# A nanobody against a clostridial LpdD-like protein

The target was an LpdD-like chaperone-like domain-containing protein from Clostridia.

Target sequence: MAGDMIFERELSFSRLTVRLERLGGDWAVLLSGGHSPHIGCTVLAVPRPSLTGDGSLSVTSSVLNVTGHKDERLCRFLAETVCRKKNAVTVCCGGFHEDGITEAQIREVIMAVEEIGGSV

Starting nanobody (VHH), numbered sequentially along the chain: QVQLVESGGGMVQPGGSLRLSCAASGFNIDDYLMSWVRRAPGKGPEWVSDIYVIFGVIWYADSVKGRFTISRDNAKNTLYLQMNSLKPEDTALYYCARSPTFLQKEYDHWGQGTQVTVSS

Backbone model:
């Protein structure tokens, strides 16, 4: 149904945006935010049966990094979360870039991304 | 059944070191925000450190920054707190605690605690 899902969150210092688009049976996710938006990472998530054998899903991810590890963690979380909830191949790319980001600001970004993951 | 069991406490002189362990069962520590919290005699709980493996972040209270190191061993499902340069002010009962993935500031499980006593 939701071919165009857009989640925006206002942070104390910036805006974080996550766009989800359906690609047939699969999903594409774009993460952006911070002073200088960019593509820092791309993550492809593929669903598979859980190793616990309880019928649940697990996810196998492939990661292409352009910049720092923080973008990887955000994109991986979004790709894997959407992949698990939709039981579908999902790609997430983008990142959140803010020069001089503080520990409190990092916490804001993580809380926003985690909240969006719960909403999808 | 979720369980958290702390160990490694003891008596040490100022300037000494201790390594605390928290063995977890019933869940994977890498899926949750994990914390160390301490309670000094006659005082309320004081947050010490967080690790959130999903997002690859670690935080410390200012009072322990540079002296304490939080870590984990995923194969053993165990959280650690390496405490160096210990001070009498570090005397407390140390707990490891779990937060739900989406509720960073709410703890849903605690261990029994392990006592750390720093005295000259």
């Amino acid at each position: 149904m939701a071919g165009d899902m857009i989640f925006e969150r206002e942070l104390s210092f910036s805006r974080l945006t996550v766009r989800l688009e359906r690609l047939g049976g699969d999903w594409a996710v774009l993460l952006s935010g911070g002073h200088s938006p960019h593509i820092g990472c791309t993550v492809l998530a593929v669903p598979r049966p859980s190793l616990t054998g309880d019928g649940s899903l697990s996810v196998t991810s492939s990661v292409l990094n352009v910049t720092g590890h923080k973008d990887e963690r955000l994109c991986r979380f979004l790709a894997e979360t959407v992949c698990r909830k939709k039981n579908a191949v999902t790609v997430c790319c983008g990142g959140f870039h803010e020069d001089g980001i503080t520990e409190a600001q990092i916490r804001e970004v993580i809380m926003a991304v985690e909240e969006i993951g719960g909403s999808v | 059944q979720v369980q958290l069991v702390e160990s490694g406490g003891g008596m040490v002189q100022p300037g000494g070191s201790l390594r605390l362990s928290c063995a977890a069962s019933g869940f994977n520590i890498d899926d949750y925000l994990m914390s160390w919290v301490r309670r000094a005699p006659g005082k309320g709980p004081e947050w010490v450190s967080d690790i959130y493996v999903i997002f690859g972040v670690i935080w410390y209270a200012d009072s322990v920054k540079g002296r304490f190191t939080i870590s984990r061993d995923n194969a053993k499902n165990t959280l650690y707190l390496q405490m160096n340069s210990l001070k009498p002010e570090d005397t407390a009962l140390y707990y490891c605690a779990r937060s739900p993935t989406f509720l960073q500031k709410e703890y849903d499980h605690w261990g029994q605690g392990t006592q750390v006593t720093v005295s000259s």

All structures and effects on binding described here were computed, and none was tested by experiment.

## CDR2 and the target's helices

Carrying leucine in place of Phe55, the binder of the first trial was predicted to bind more weakly than the starting design. In CDR2, the phenylalanine ring had rested against the target's Leu74, Phe77 and Ile110, a hydrophobic patch formed by helices. The leucine variant could not be placed reliably on the target. Leucine is also hydrophobic, so the size or flatness of the ring probably mattered.

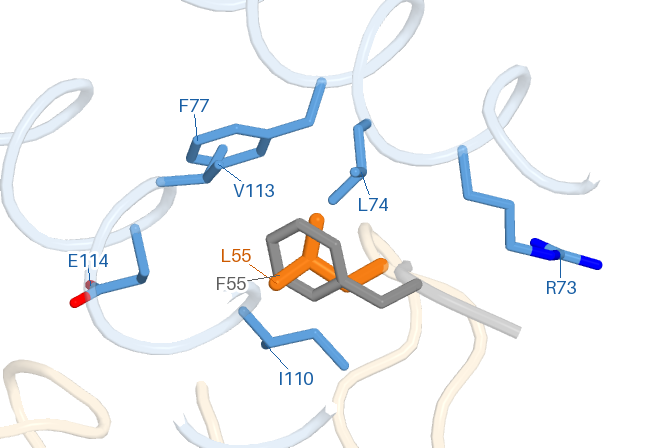
Leucine (orange) in place of the binder's Phe55 (gray), with target residues in blue, including Leu74, Phe77 and Ile110. Each close-up shows one of several predicted models, with close polar atoms joined by dashes; the text counts only contacts that most of the models share.

With aspartate in place of the binder's Ile54, predicted binding worsened. Isoleucine had leaned on the target's Phe77, and the variant's binding geometry was uncertain. A carboxylate is costly to remove from water, which may have made it a poor neighbor for that ring.

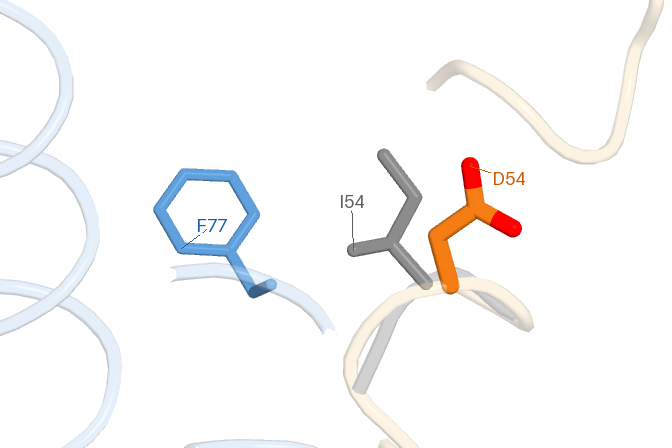
Aspartate in place of Ile54, laid onto the earlier design's pose beside the target's Phe77.

The binder next received tyrosine in place of Phe55, and modeled binding was impaired. Tyrosine kept the aromatic ring but added a hydroxyl, which the target's Leu74, Phe77 and Ile110 may have accommodated poorly. No dependable complex emerged to check this.

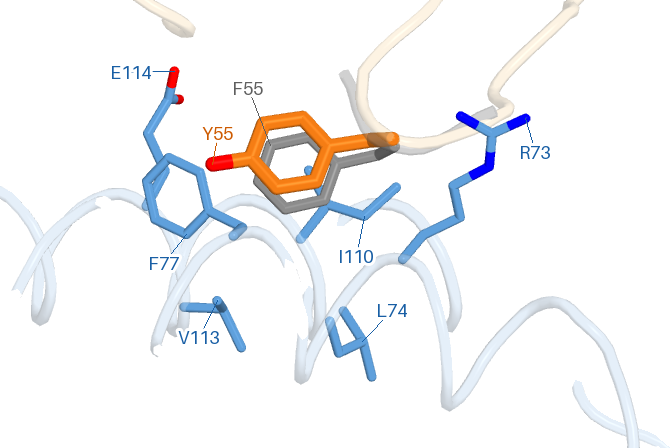
Tyrosine in place of Phe55, laid onto the earlier design's pose near the target's Leu74, Phe77 and Ile110.

Carrying asparagine in place of Tyr52, the nanobody was expected to be a weaker binder than the running best, still the starting design. Tyr52 had both hydrogen-bonded to the target's Glu114 and lain against it. The variant had no well-defined placement; asparagine can form hydrogen bonds, but was perhaps too short to do so here.

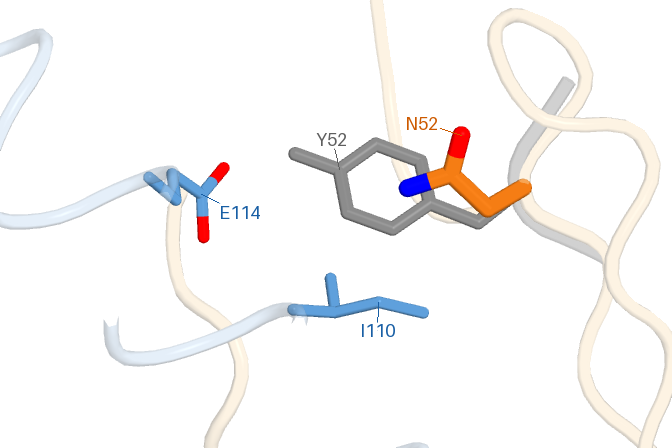
Asparagine in place of Tyr52, laid onto the earlier design's pose with the target's Ile110 and Glu114.

With arginine in place of Tyr52, the computed verdict was that binding worsened. Although arginine offered length and a charge opposite to the target's Glu114, no convincing arrangement resulted. Together, the trials at this position suggested a preference for a rigid ring bearing a hydrogen-bond donor.

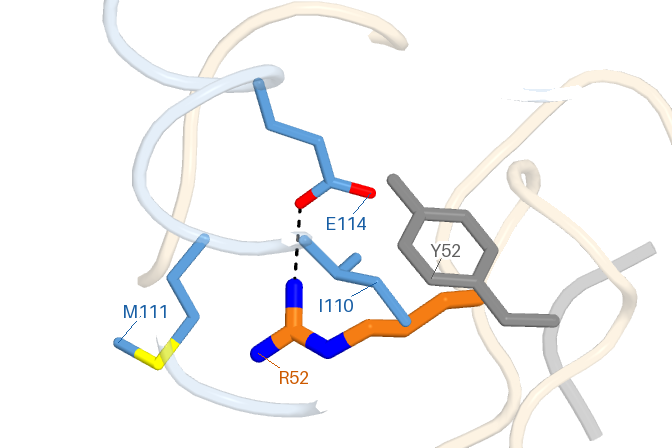
Arginine in place of Tyr52, with the target's Ile110, Met111 and Glu114.

The binder was then given glutamate in place of Val53, and a large enhancement of predicted binding followed. Valine had engaged the target's Arg73 through a backbone hydrogen bond. Glutamate kept that bond and added a salt bridge to the same arginine, the likely source of the gain. This variant became the running best.

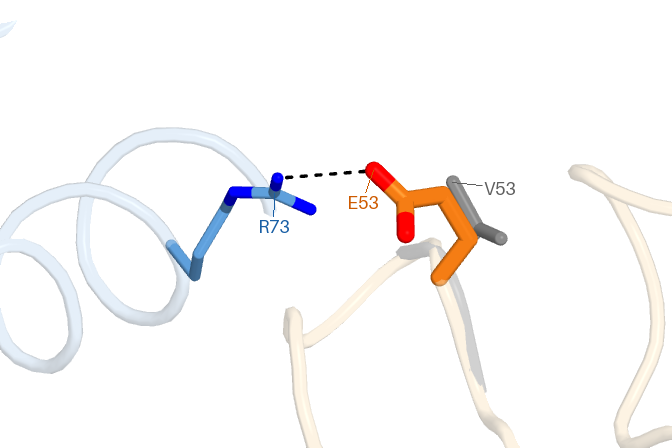
Glutamate in place of Val53, with the target's Arg73.

Carrying tyrosine in place of Gly56, the binder was predicted to be weaker than the new running best. Glycine had only grazed the target's Arg73, whereas tyrosine lay against it. However, the binder's Glu53 lost both its hydrogen bond and its salt bridge to Arg73, and its Trp59 lost contact with the target's Glu103. The added ring apparently disturbed more than it contributed.

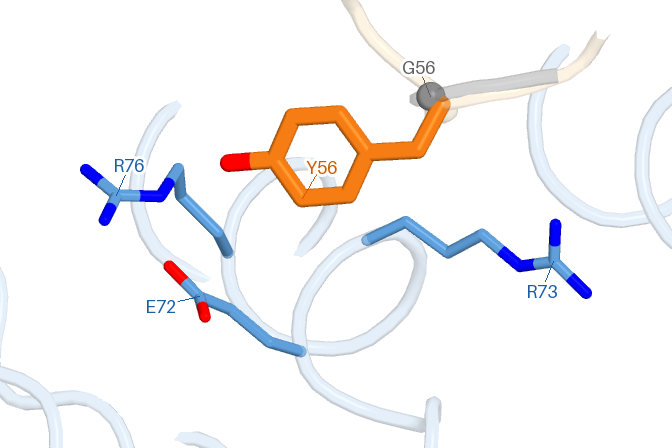
Tyrosine in place of Gly56, with the target's Glu72, Arg73 and Arg76.

With proline in place of the binder's Ile54, modeled binding worsened sharply. In the running best, isoleucine made only glancing contact with the target's Arg73 and Phe77, so lost packing hardly explained the result. The variant's placement was unresolved, but proline restricts the backbone and lacks an amide hydrogen, and it may have distorted CDR2.

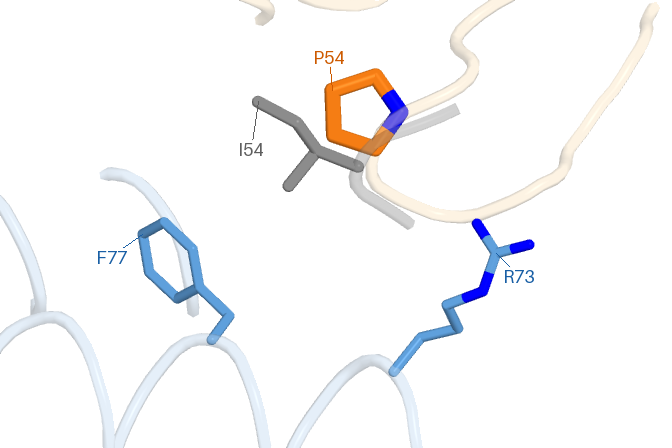
Proline in place of Ile54, with the target's Arg73 and Phe77.

The next substitution put methionine in place of the binder's Val57, and predicted binding was severely impaired. Valine had sat against the target's Ile110, while the methionine variant gave no trustworthy complex. Since both are hydrophobic, the difference probably lay in shape: a short, branched side chain had given way to a longer, flexible one.

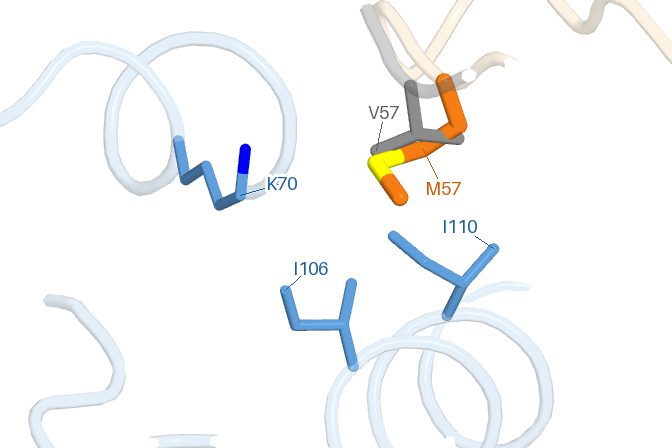
Methionine in place of Val57, with the target's Lys70, Ile106 and Ile110.

Carrying aspartate in place of Glu53, the binder was expected to be far weaker than the running best. The negative charge remained, but the well-defined complex, with its hydrogen bond and salt bridge to the target's Arg73, did not. Aspartate is one methylene shorter and may have lacked the necessary reach.

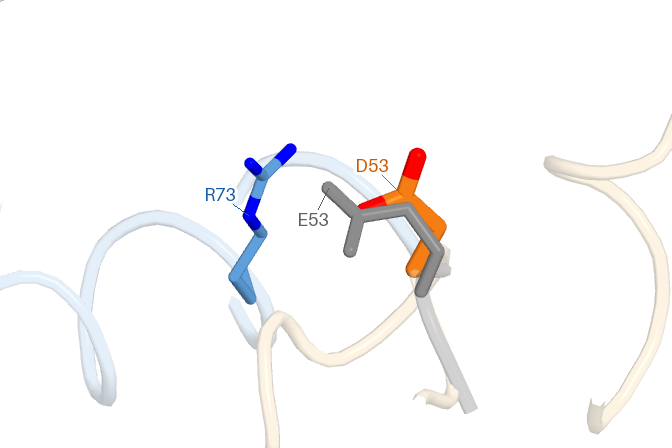
Aspartate in place of Glu53, with the target's Arg73.

## CDR3 and CDR2 around the target's Glu114, Arg73 and Arg107

With serine in place of Phe102 in CDR3, predicted binding improved. Phenylalanine had covered the target's Arg107, Ile110 and Met111 and made a backbone hydrogen bond to Glu114. Serine gave up the packing, kept the backbone bond and gained a further hydrogen bond to Glu114, while the binder's Leu103 lost its backbone bond to that residue. A small hydroxyl donor may have suited the carboxylate well enough to outweigh these losses. Ser102 joined Glu53 in the running best.

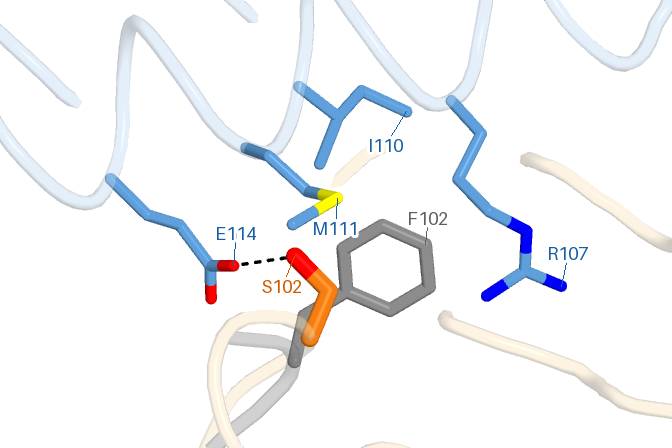
Serine in place of Phe102, with the target's Arg107, Ile110, Met111 and Glu114.

The binder then received tyrosine in place of Glu53, and computed binding was greatly impaired. The backbone hydrogen bond to the target's Arg73 survived, but the salt bridge disappeared. As in the comparison with valine, this pointed to the charge pair as glutamate's main advantage.

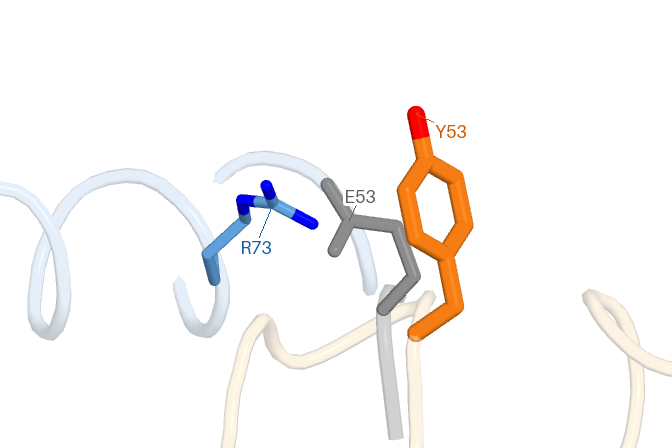
Tyrosine in place of Glu53, with the target's Arg73.

Carrying asparagine in place of Trp59 in CDR2, the binder was predicted to be much weaker than the running best. Tryptophan had stretched along a target helix, touching Glu103, Ile106, Arg107 and Ile110 and hydrogen-bonding to the backbone of Glu103. The variant could not be positioned with confidence, and a small amide was unlikely to replace so broad a surface.

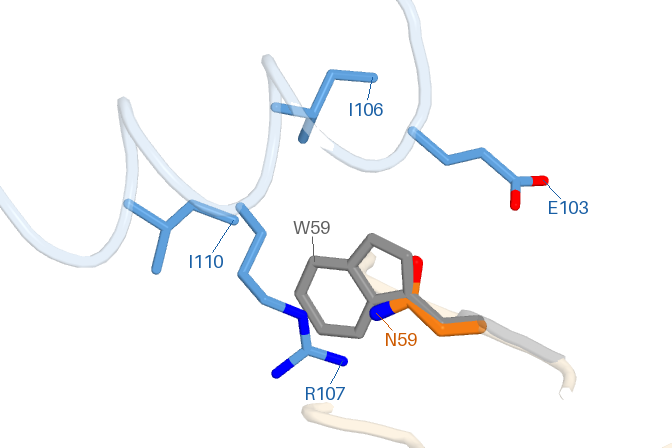
Asparagine in place of Trp59, laid onto the earlier design's pose with the target's Glu103, Ile106, Arg107 and Ile110.

With proline in place of the binder's Leu103, modeled binding worsened greatly. This CDR3 leucine had nestled against the target's Met111 and Glu115, and the variant's fit was left uncertain. Proline could have removed that packing, bent the loop beside Ser102, or both.

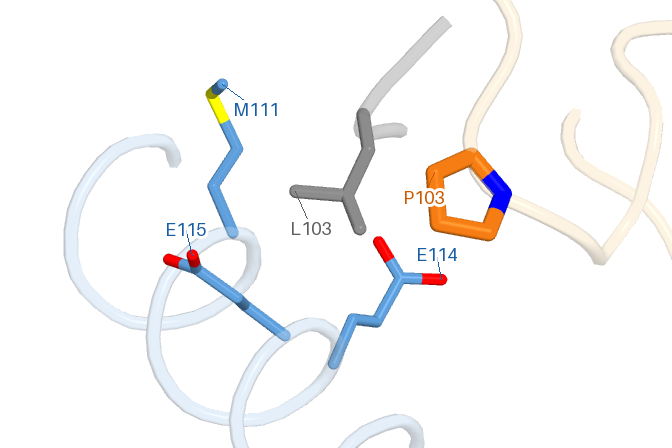
Proline in place of Leu103, laid onto the earlier design's pose with the target's Met111, Glu114 and Glu115.

The following trial put tryptophan in place of the binder's Glu53, and a large impairment of predicted binding resulted. No reliable complex was obtained. The bulky, neutral indole could not reproduce glutamate's salt bridge to the target's Arg73, which plausibly accounted for part of the loss.

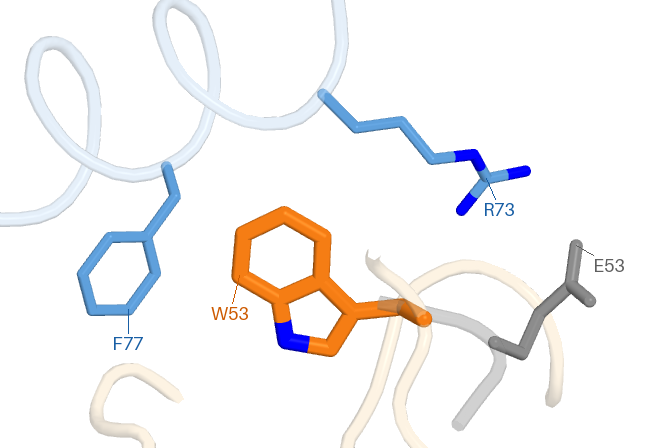
Tryptophan in place of Glu53, with the target's Arg73 and Phe77.

Carrying arginine in place of Ser99 in CDR3, the binder was predicted to be far stronger than the running best. Serine had made no consistent contact with the target. Arginine came close to the target's Arg107, where like charges would ordinarily repel, so the contacts did not explain the gain. Arg99 was carried forward with Glu53 and Ser102.

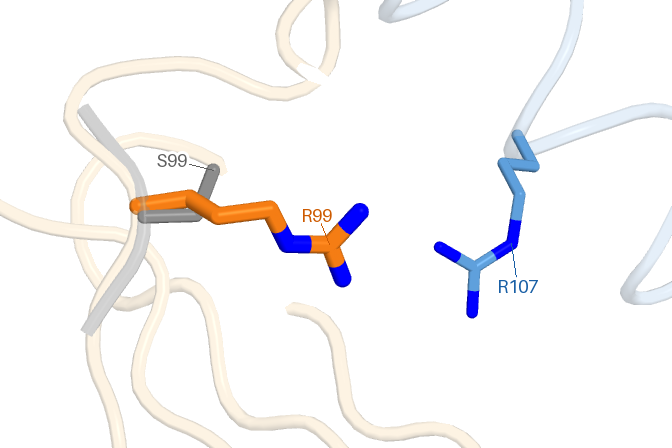
Arginine in place of Ser99, with the target's Arg107.

With glutamine in place of Asp50 in CDR2, the computed verdict was that binding worsened. Aspartate had formed a salt bridge with the target's Arg107, and glutamine made a hydrogen bond to it instead. The partner was still within reach, so the missing negative charge was the probable cause.

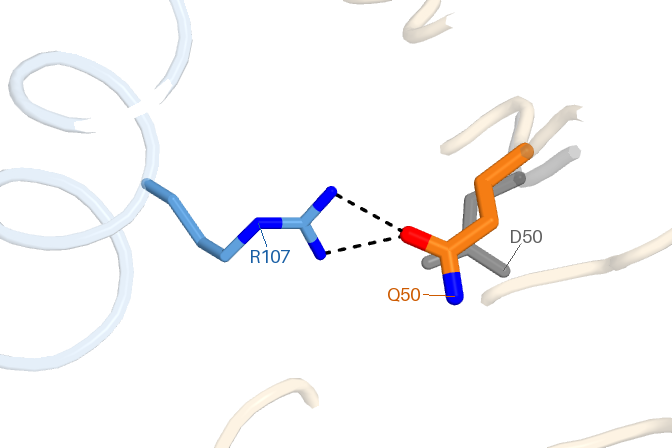
Glutamine in place of Asp50, with the target's Arg107.

The binder, now bearing Glu53, Arg99 and Ser102, was given tyrosine in place of Phe55, and predicted binding was greatly impaired. Phenylalanine had contacted the target's Leu74, Phe77, Ile110 and Glu114. Tyrosine kept all but Phe77, touched Arg73 and formed a hydrogen bond to Glu114. As the earlier tyrosine trial had suggested, the hydroxyl may have fitted this hydrophobic patch poorly, even with a bonding partner available.

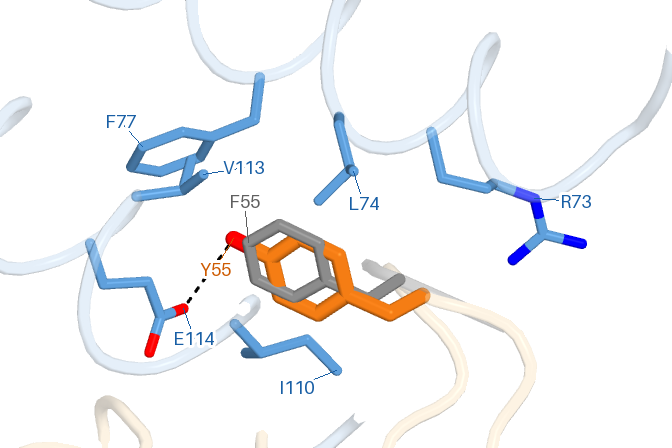
Tyrosine in place of Phe55, with the target's Arg73, Leu74, Phe77, Ile110 and Glu114.

## The interface as a whole

The best design of the series carried glutamate in place of Val53, arginine in place of Ser99 and serine in place of Phe102. It was predicted to bind far better than the starting design, and its interface was modeled with confidence.

Its sequence: QVQLVESGGGMVQPGGSLRLSCAASGFNIDDYLMSWVRRAPGKGPEWVSDIYEIFGVIWYADSVKGRFTISRDNAKNTLYLQMNSLKPEDTALYYCARRPTSLQKEYDHWGQGTQVTVSS

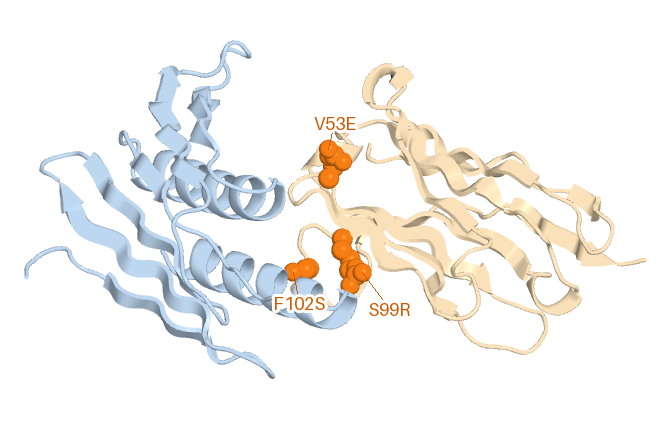
The whole final complex, with the target pale blue, the binder pale orange and the side chains that differ from the start as orange spheres.

The predictions favored a hydrophobic center supplied by CDR2. It consisted of phenylalanine at 55 against the target's Leu74, Phe77 and Ile110, compact valine at 57 against Ile110, and broad tryptophan at 59 along the helix from Glu103 to Ile110. Isoleucine was preferred at binder position 54, as was leucine at 103, beside the target's Met111.

Around that center, they favored specific polar partners. Glutamate at binder position 53 paired with the target's Arg73, and aspartate at 50 with Arg107, while tyrosine at 52 and serine at 102 hydrogen-bonded to the target's Glu114. Arginine at 99 was strongly preferred to serine for reasons that remained unclear. The binder's Thr101 also touched Glu114, and its framework Lys65 formed a salt bridge with the target's Glu103, but neither position was varied.

The predictions disfavored proline at binder positions 54 and 103, a negative charge at 54, a large ring in place of Gly56, and loss of the aromatic rings at 52, 55 and 59 or the acids at 50 and 53. They also went against seemingly conservative substitutions: a shorter acid at 53, an added hydroxyl at 55 and a longer hydrophobic side chain at 57.